A lone tryptophan sits in a helix beside the exposed strand that forms the binding site on this target, the 15 kDa excretory/secretory protein of Haemonchus. Our 74-residue minibinder rests a phenylalanine against it and pairs a strand of its own with the target's. All structures and binding outcomes here come from a model, not from measurement.

Target: MFPLLPILALLLPISSAEELETPLDDKETFETLNSMYTNDLVWSDEWAKKALDWLKSSDYRQSVEADLIVGGRSLIVNANGKPVWQKIVDVLELQFDEAEAELESLPAGTLYGCNGYMSTRETKDDYVSAVCLYKKL

Starting binder: MRIRIKFKNEEEAKRFYEKYKDELKSLAIDVEVVGDEFYMEFKGSSDESVIEYIKELLKELGYDDSEVIAFYRF

The predicted pose of the binder on its target:
Amino acid sequence: MFPLLPILALLLPISSAEELETPLDDKETFETLNSMYTNDLVWSDEWAKKALDWLKSSDYRQSVEADLIVGGRSLIVNANGKPVWQKIVDVLELQFDEAEAELESLPAGTLYGCNGYMSTRETKDDYVSAVCLYKKL
Amino acid sequence: MRIRIKFKNEEEAKRFYEKYKDELKSLAIDVEVVGDEFYMEFKGSSDESVIEYIKELLKELGYDDSEVIAFYRF
Repeated sequence: MFPLLPILALLLPISSAEELETPLDDKETFETLNSMYTNDLVWSDEWAKKALDWLKSSDYRQSVEADLIVGGRSLIVNANGKPVWQKIVDVLELQFDEAEAELESLPAGTLYGCNGYMSTRETKDDYVSAVCLYKKL
Repeated sequence: MRIRIKFKNEEEAKRFYEKYKDELKSLAIDVEVVGDEFYMEFKGSSDESVIEYIKELLKELGYDDSEVIAFYRF
């Protein structure tokens, strides 16, 4: 039964759920999250756009010239009623904890931007992705 | 892959842990309860079949409204 799951991934064509994507561009939440680790970063709308491109394009992920990348993807079961800012924090919390030393070492004036998106399945489950890209001057 | 289940309270989290801990420890690197939260850690990547299994266990105890978060790497 279980050995057929990779083949029976036809039952879970996750890529098709991405057609219902909702942008998660809550700048204040991203800024607050980053401020918990360092205070001297400079938000860049350009880097926020690059973050969205990074999430949506595997080719772009291979080519982007960021000095640090902190991103995560989560499936959140029973996500009804949870606000967007909490979904962003939930997705990135573990990734930011893992990157704490790198975040704290970023030079003052480092540019950064973040973005996210989610898709909601009929069963009240959210696939949430978010990333922050950092570029030293 | 890491999984977090948030229960309504500590009693539910402990009840879930005590009932299923031996079975879940055979599947996972680490299994832990902290307050009203239950955590599992798996080696490498896992697929959604683990999530569906967790949903079934939650349903057996009447905890199927619990929040489950699965964390994946990019």

Each mutant alters the binder and is compared with the parent sequence, the best design so far.

Binder Ile69, on the pairing strand, lies against target Ile76 and Asp90. What does Ile69Tyr do?

Prediction: It is predicted to weaken binding. Tyrosine keeps those contacts and hydrogen-bonds to target Lys82 and Asp90, but binder Glu67 comes off Ile76. The new bonds may not repay the disturbed packing.

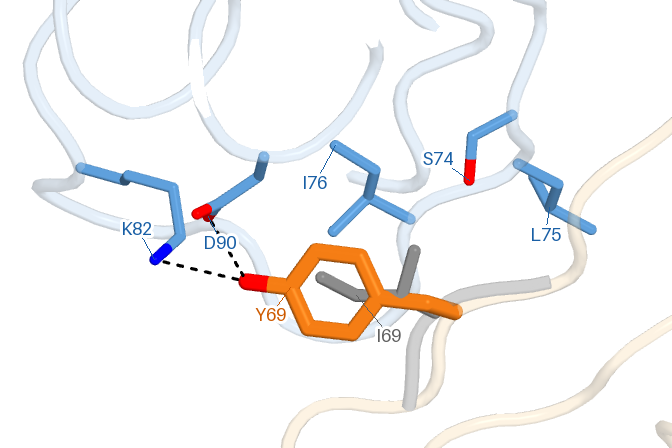
Ile69Tyr near target Ile76, Lys82 and Asp90, with the old side chain gray, the new one orange and target residues blue. Dashes in these pictures mark polar contacts in a single prediction; only those that persist from model to model count as bonds in the text.

Asp47, in the binder's second helix, has no lasting contact with the target. Does Asp47His matter?

Prediction: Binding is predicted to stay about the same. Histidine finds no partner either, and neighboring Glu48 loses its hydrogen bond to target Tyr127.

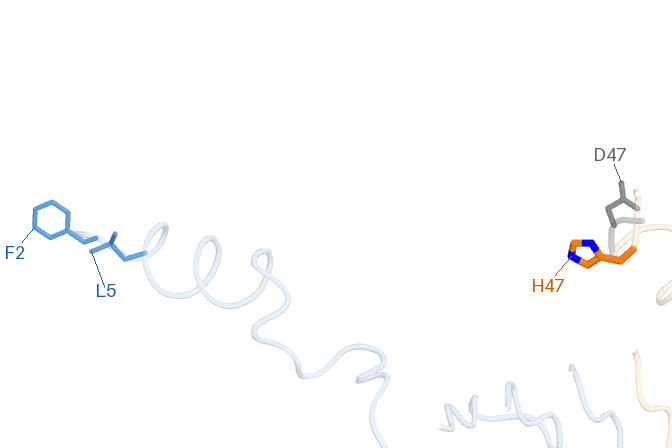
Asp47His, with target Phe2 and Leu5.

Binder Arg4, on the first strand, forms a salt bridge with target Asp90 while lying near the like-charged Lys82. How does Arg4Trp fare?

Prediction: This mutant is expected to be a far weaker binder. The model cannot place it reliably, so any reason is tentative, but tryptophan cannot replace the charge pairing.

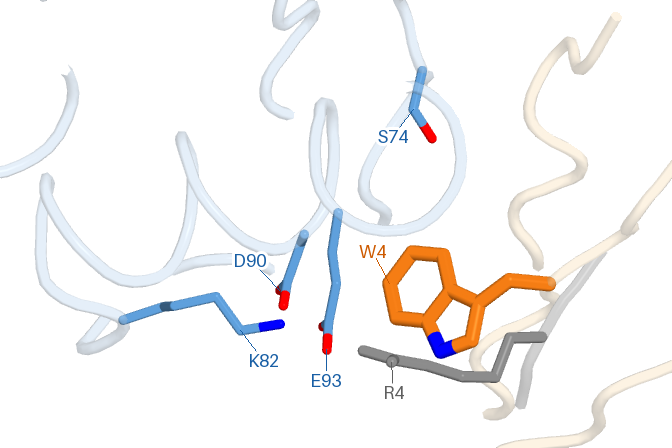
Arg4Trp, with target Lys82, Asp90 and Glu93.

Binder Val68 touches target Val77 and pairs with it backbone to backbone. What follows from Val68Trp?

Prediction: It is predicted to bind much worse, with no dependable docking. Valine suits strands, and a bulky indole may obstruct their pairing.

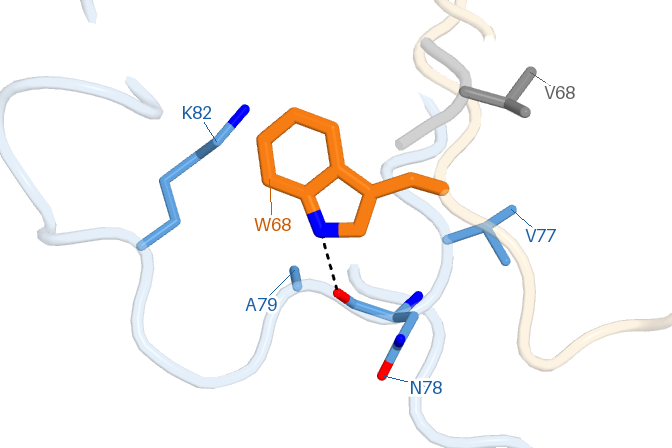
Val68Trp, with target Val77, Asn78 and Lys82.

Binder Arg73, in the terminal loop, makes a salt bridge to target Glu98. What happens with Arg73Pro?

Prediction: The mutation is predicted to strengthen binding and is carried forward. The salt bridge goes, and proline's backbone accepts a hydrogen bond from the target's own Arg73. Its rigid ring may also steady binder Phe74 against target Trp54.

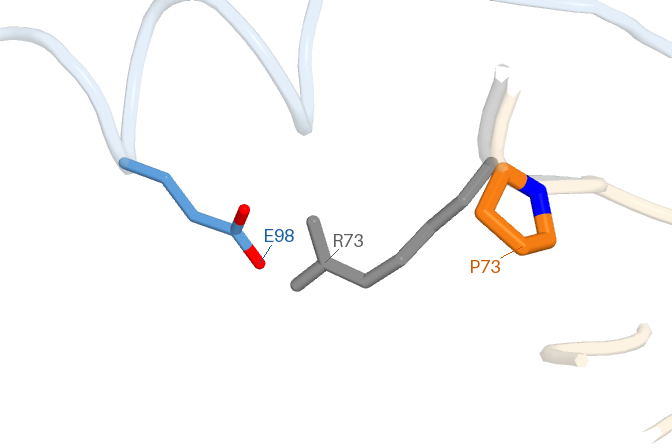
Arg73Pro, with target Glu98.

Glu48, on the binder's second helix, hydrogen-bonds to target Tyr127. What is the effect of Glu48Ser?

Prediction: Little change in binding is expected. The shorter serine makes no regular contact, suggesting that this bond contributes little.

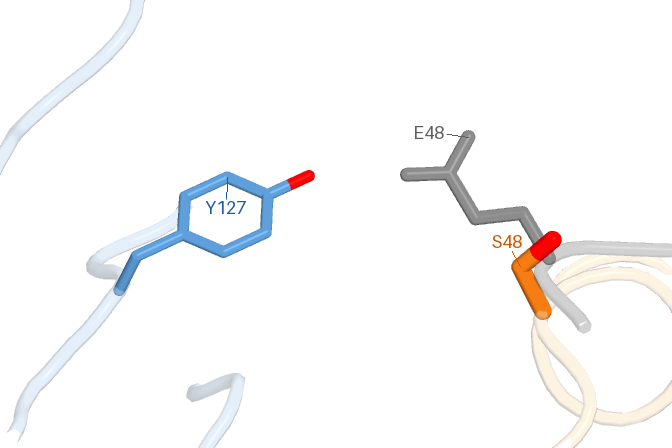
Glu48Ser, with target Tyr127.

Binder Ala70 shares backbone hydrogen bonding with target Leu75. Where does Ala70Ser lead?

Prediction: It is predicted to weaken binding greatly, and the model settles on no trustworthy arrangement. Perhaps the hydroxyl is buried without a partner or competes with the strand pairing.

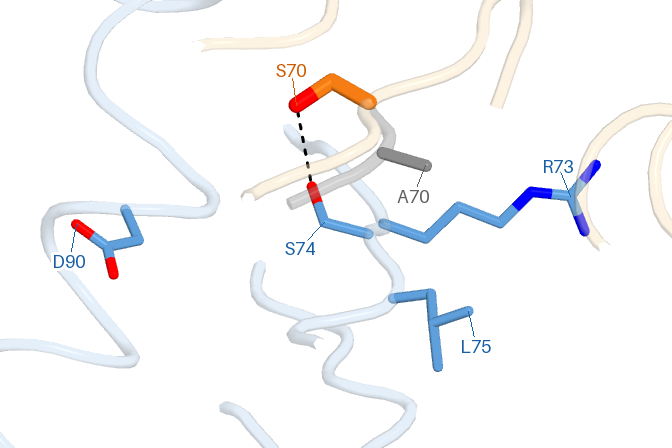
Ala70Ser, with target Arg73, Ser74 and Leu75.

Binder Arg4 still bridges to target Asp90, close to Lys82. What about Arg4Ala?

Prediction: The mutant is predicted to bind far worse, and its placement is uncertain. Since a small replacement fares as poorly as tryptophan, losing arginine seems a likelier cause than crowding.

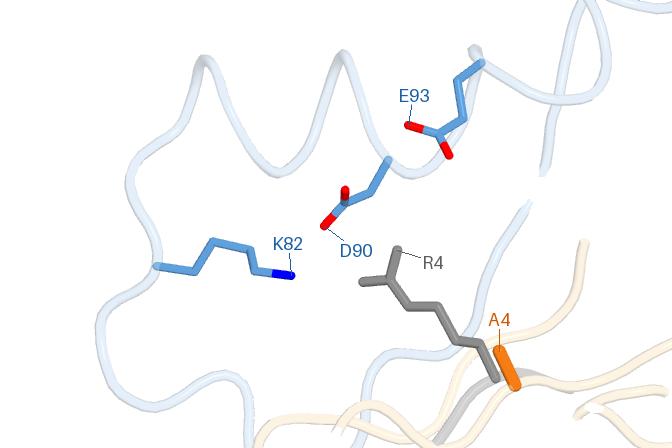
Arg4Ala laid onto the parent's pose, with target Lys82, Asp90 and Glu93.

Binder Glu67, on the pairing strand, touches target Ile76 and forms a salt bridge with Lys82, near the like-charged Asp90. How does Glu67Trp compare?

Prediction: A much weaker binder is expected. The binder shifts, leaving tryptophan only grazing target Leu75 and Ile76. Binder Arg4 loses Asp90 and Ser66 loses Asn78, while new contacts include binder Arg2 with target Glu98. This particular ring apparently finds no good seat.

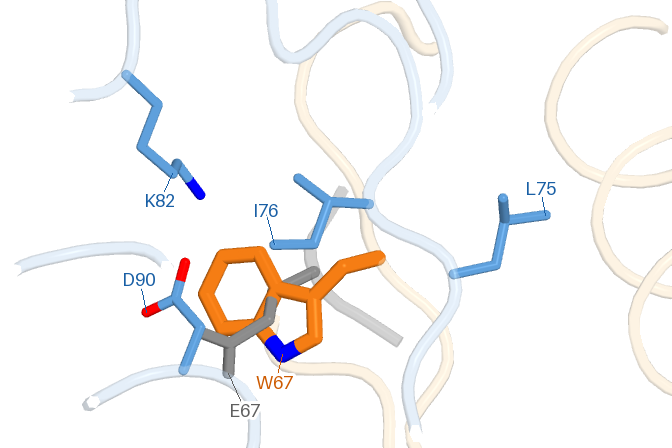
Glu67Trp, with the old binder laid onto the new pose, near target Leu75, Ile76, Lys82 and Asp90.

Ser66, in the binder loop before that strand, has a backbone hydrogen bond with target Asn78. Does Ser66Thr change things?

Prediction: Predicted binding is essentially unchanged. Threonine makes no persistent contact, but binder Arg4 gains a salt bridge to target Glu93, which may compensate.

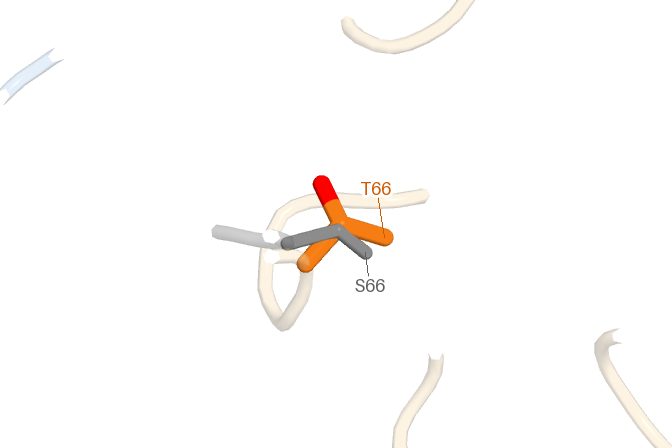
Ser66Thr, with the old binder laid onto the new pose and no target residue close enough to draw.

Binder Arg4 pairs its charge with target Asp90. What comes of Arg4Lys, which is also positive?

Prediction: It is predicted to bind worse, though less severely than the alanine mutant. Lysine only brushes Asp90, while binder Ala70 gains a backbone hydrogen bond to target Ser74. Arginine's reach and broad guanidinium group probably matter beyond charge alone.

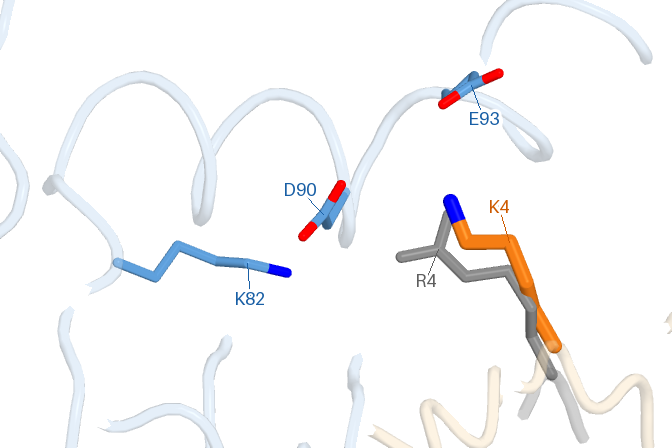
Arg4Lys, with target Lys82, Asp90 and Glu93.

And if Arg4Tyr puts a phenol in place of that partner for target Asp90?

Prediction: This is expected to be a weaker binder. Tyrosine rests on target Leu94, binder Arg2 pairs with Glu98, and binder Phe71 reaches Val91. These contacts may soften the loss relative to alanine or tryptophan.

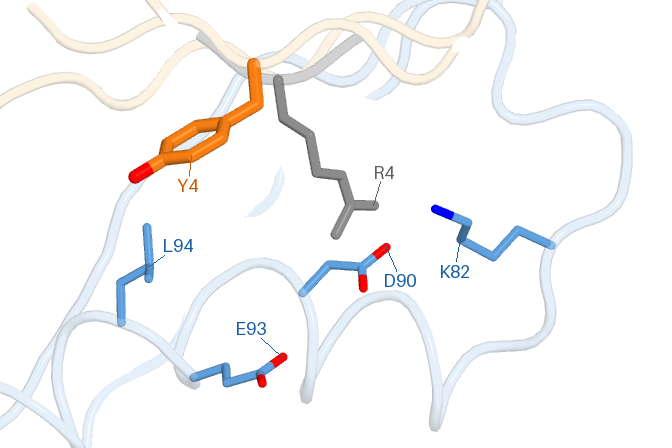
Arg4Tyr, with target Asp90, Glu93 and Leu94.

Binder Asp64, in a loop, makes a backbone hydrogen bond with target Asn78. What does Asp64Tyr bring?

Prediction: The mutation is predicted to weaken binding. Tyrosine has no stable contact with the target, and aspartate may be better at shaping the loop toward Asn78.

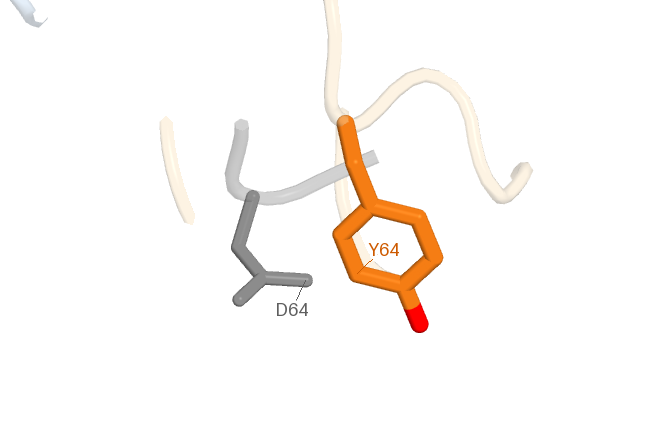
Asp64Tyr, with no target residue close enough to draw.

Glu37, on the binder's third strand, does not consistently touch the target. What is the effect of Glu37Phe?

Prediction: It is predicted to bind better and becomes the parent sequence. Phenylalanine also stays clear of the target, so contacts do not explain the gain. It might stabilize the binder's own sheet.

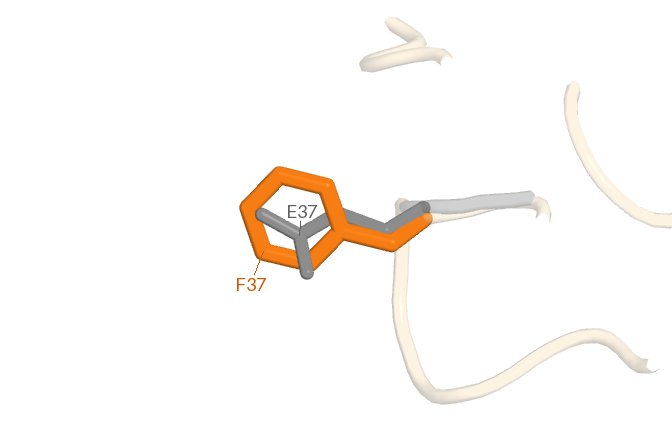
Glu37Phe, with no target residue close enough to draw.

Binder Phe71, on the pairing strand, lies against target Leu94. How does Phe71His perform?

Prediction: It is predicted to bind about as well as the parent sequence. Histidine keeps the Leu94 contact and hydrogen-bonds to target Ser74, perhaps offsetting its less hydrophobic ring.

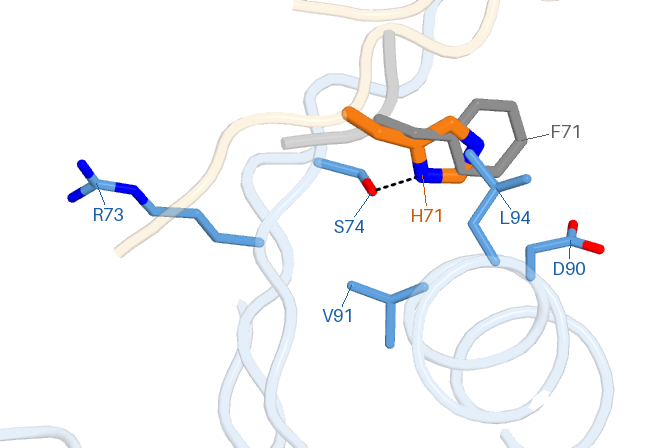
Phe71His, with target Ser74, Val91 and Leu94.

Binder Glu67 still touches target Ile76 and pairs with Lys82, near Asp90. What happens with Glu67Tyr?

Prediction: The mutation is predicted to strengthen binding and is kept. The binder shifts, and tyrosine takes over the packing and backbone pairing with target Val77. Binder Arg4 leaves Asp90 and Lys82 for Leu94, and Glu48 loses Tyr127. New salt bridges link binder Lys6 to target Glu93 and binder Asp47 to target Arg73. Given the tryptophan result, the gain probably reflects this new alignment rather than simply adding a ring or removing a charge.

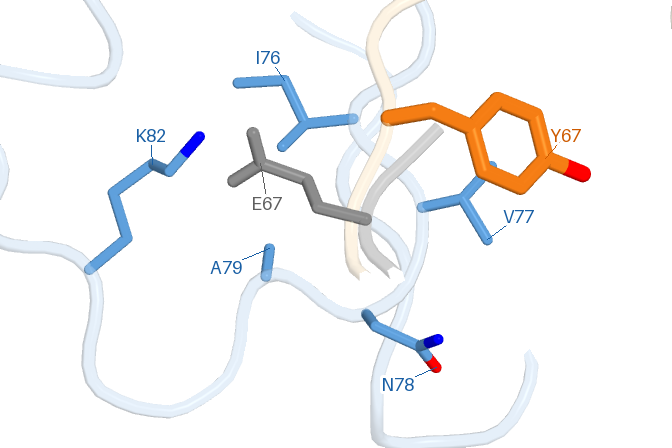
Glu67Tyr, with target Ile76, Val77, Asn78 and Lys82.

The best design combines Arg73Pro, Glu37Phe and Glu67Tyr. It is predicted to bind far better than the starting binder, with a confidently modelled interface.

Final binder: MRIRIKFKNEEEAKRFYEKYKDELKSLAIDVEVVGDFFYMEFKGSSDESVIEYIKELLKELGYDDSYVIAFYPF

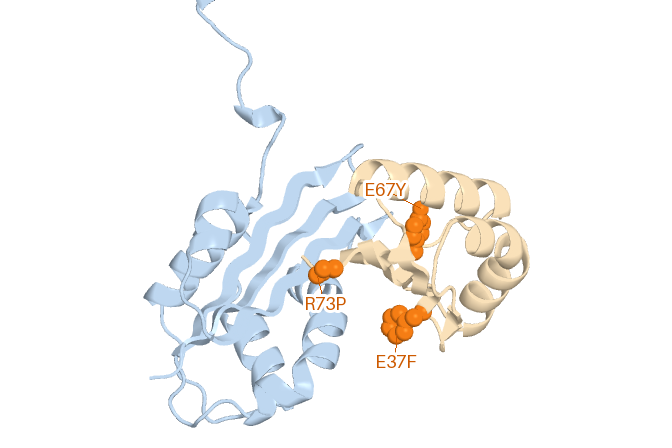
The final complex, with the target pale blue, the binder pale orange and the side chains that differ from the start as orange spheres.

The predictions favor a binder that pairs its backbone with target Arg73, Leu75 and Val77. In the final design, binder Phe71, Ile69 and Tyr67 do this, each one position earlier than its starting counterpart. Hydrophobic side chains cover the surrounding surface: binder Val68 on target Ile76, Tyr72 on Leu94, Ile51 on Leu75 and Tyr127, and Phe74 on Trp54 and Leu55, next to the rigid Pro73.

Complementary charges line the edges, with binder Arg4 and Lys6 facing target Glu93, Lys55 facing Glu122 and Asp125, and Asp47 and Glu48 facing Arg73 and Arg121. At binder position 4, the predictions favor arginine over every replacement tried, and they prefer aspartate to tyrosine at 64. They argue against tryptophan at 67 or 68, tyrosine at 69 and serine at 70, although all these comparisons come from before the strand changed its alignment.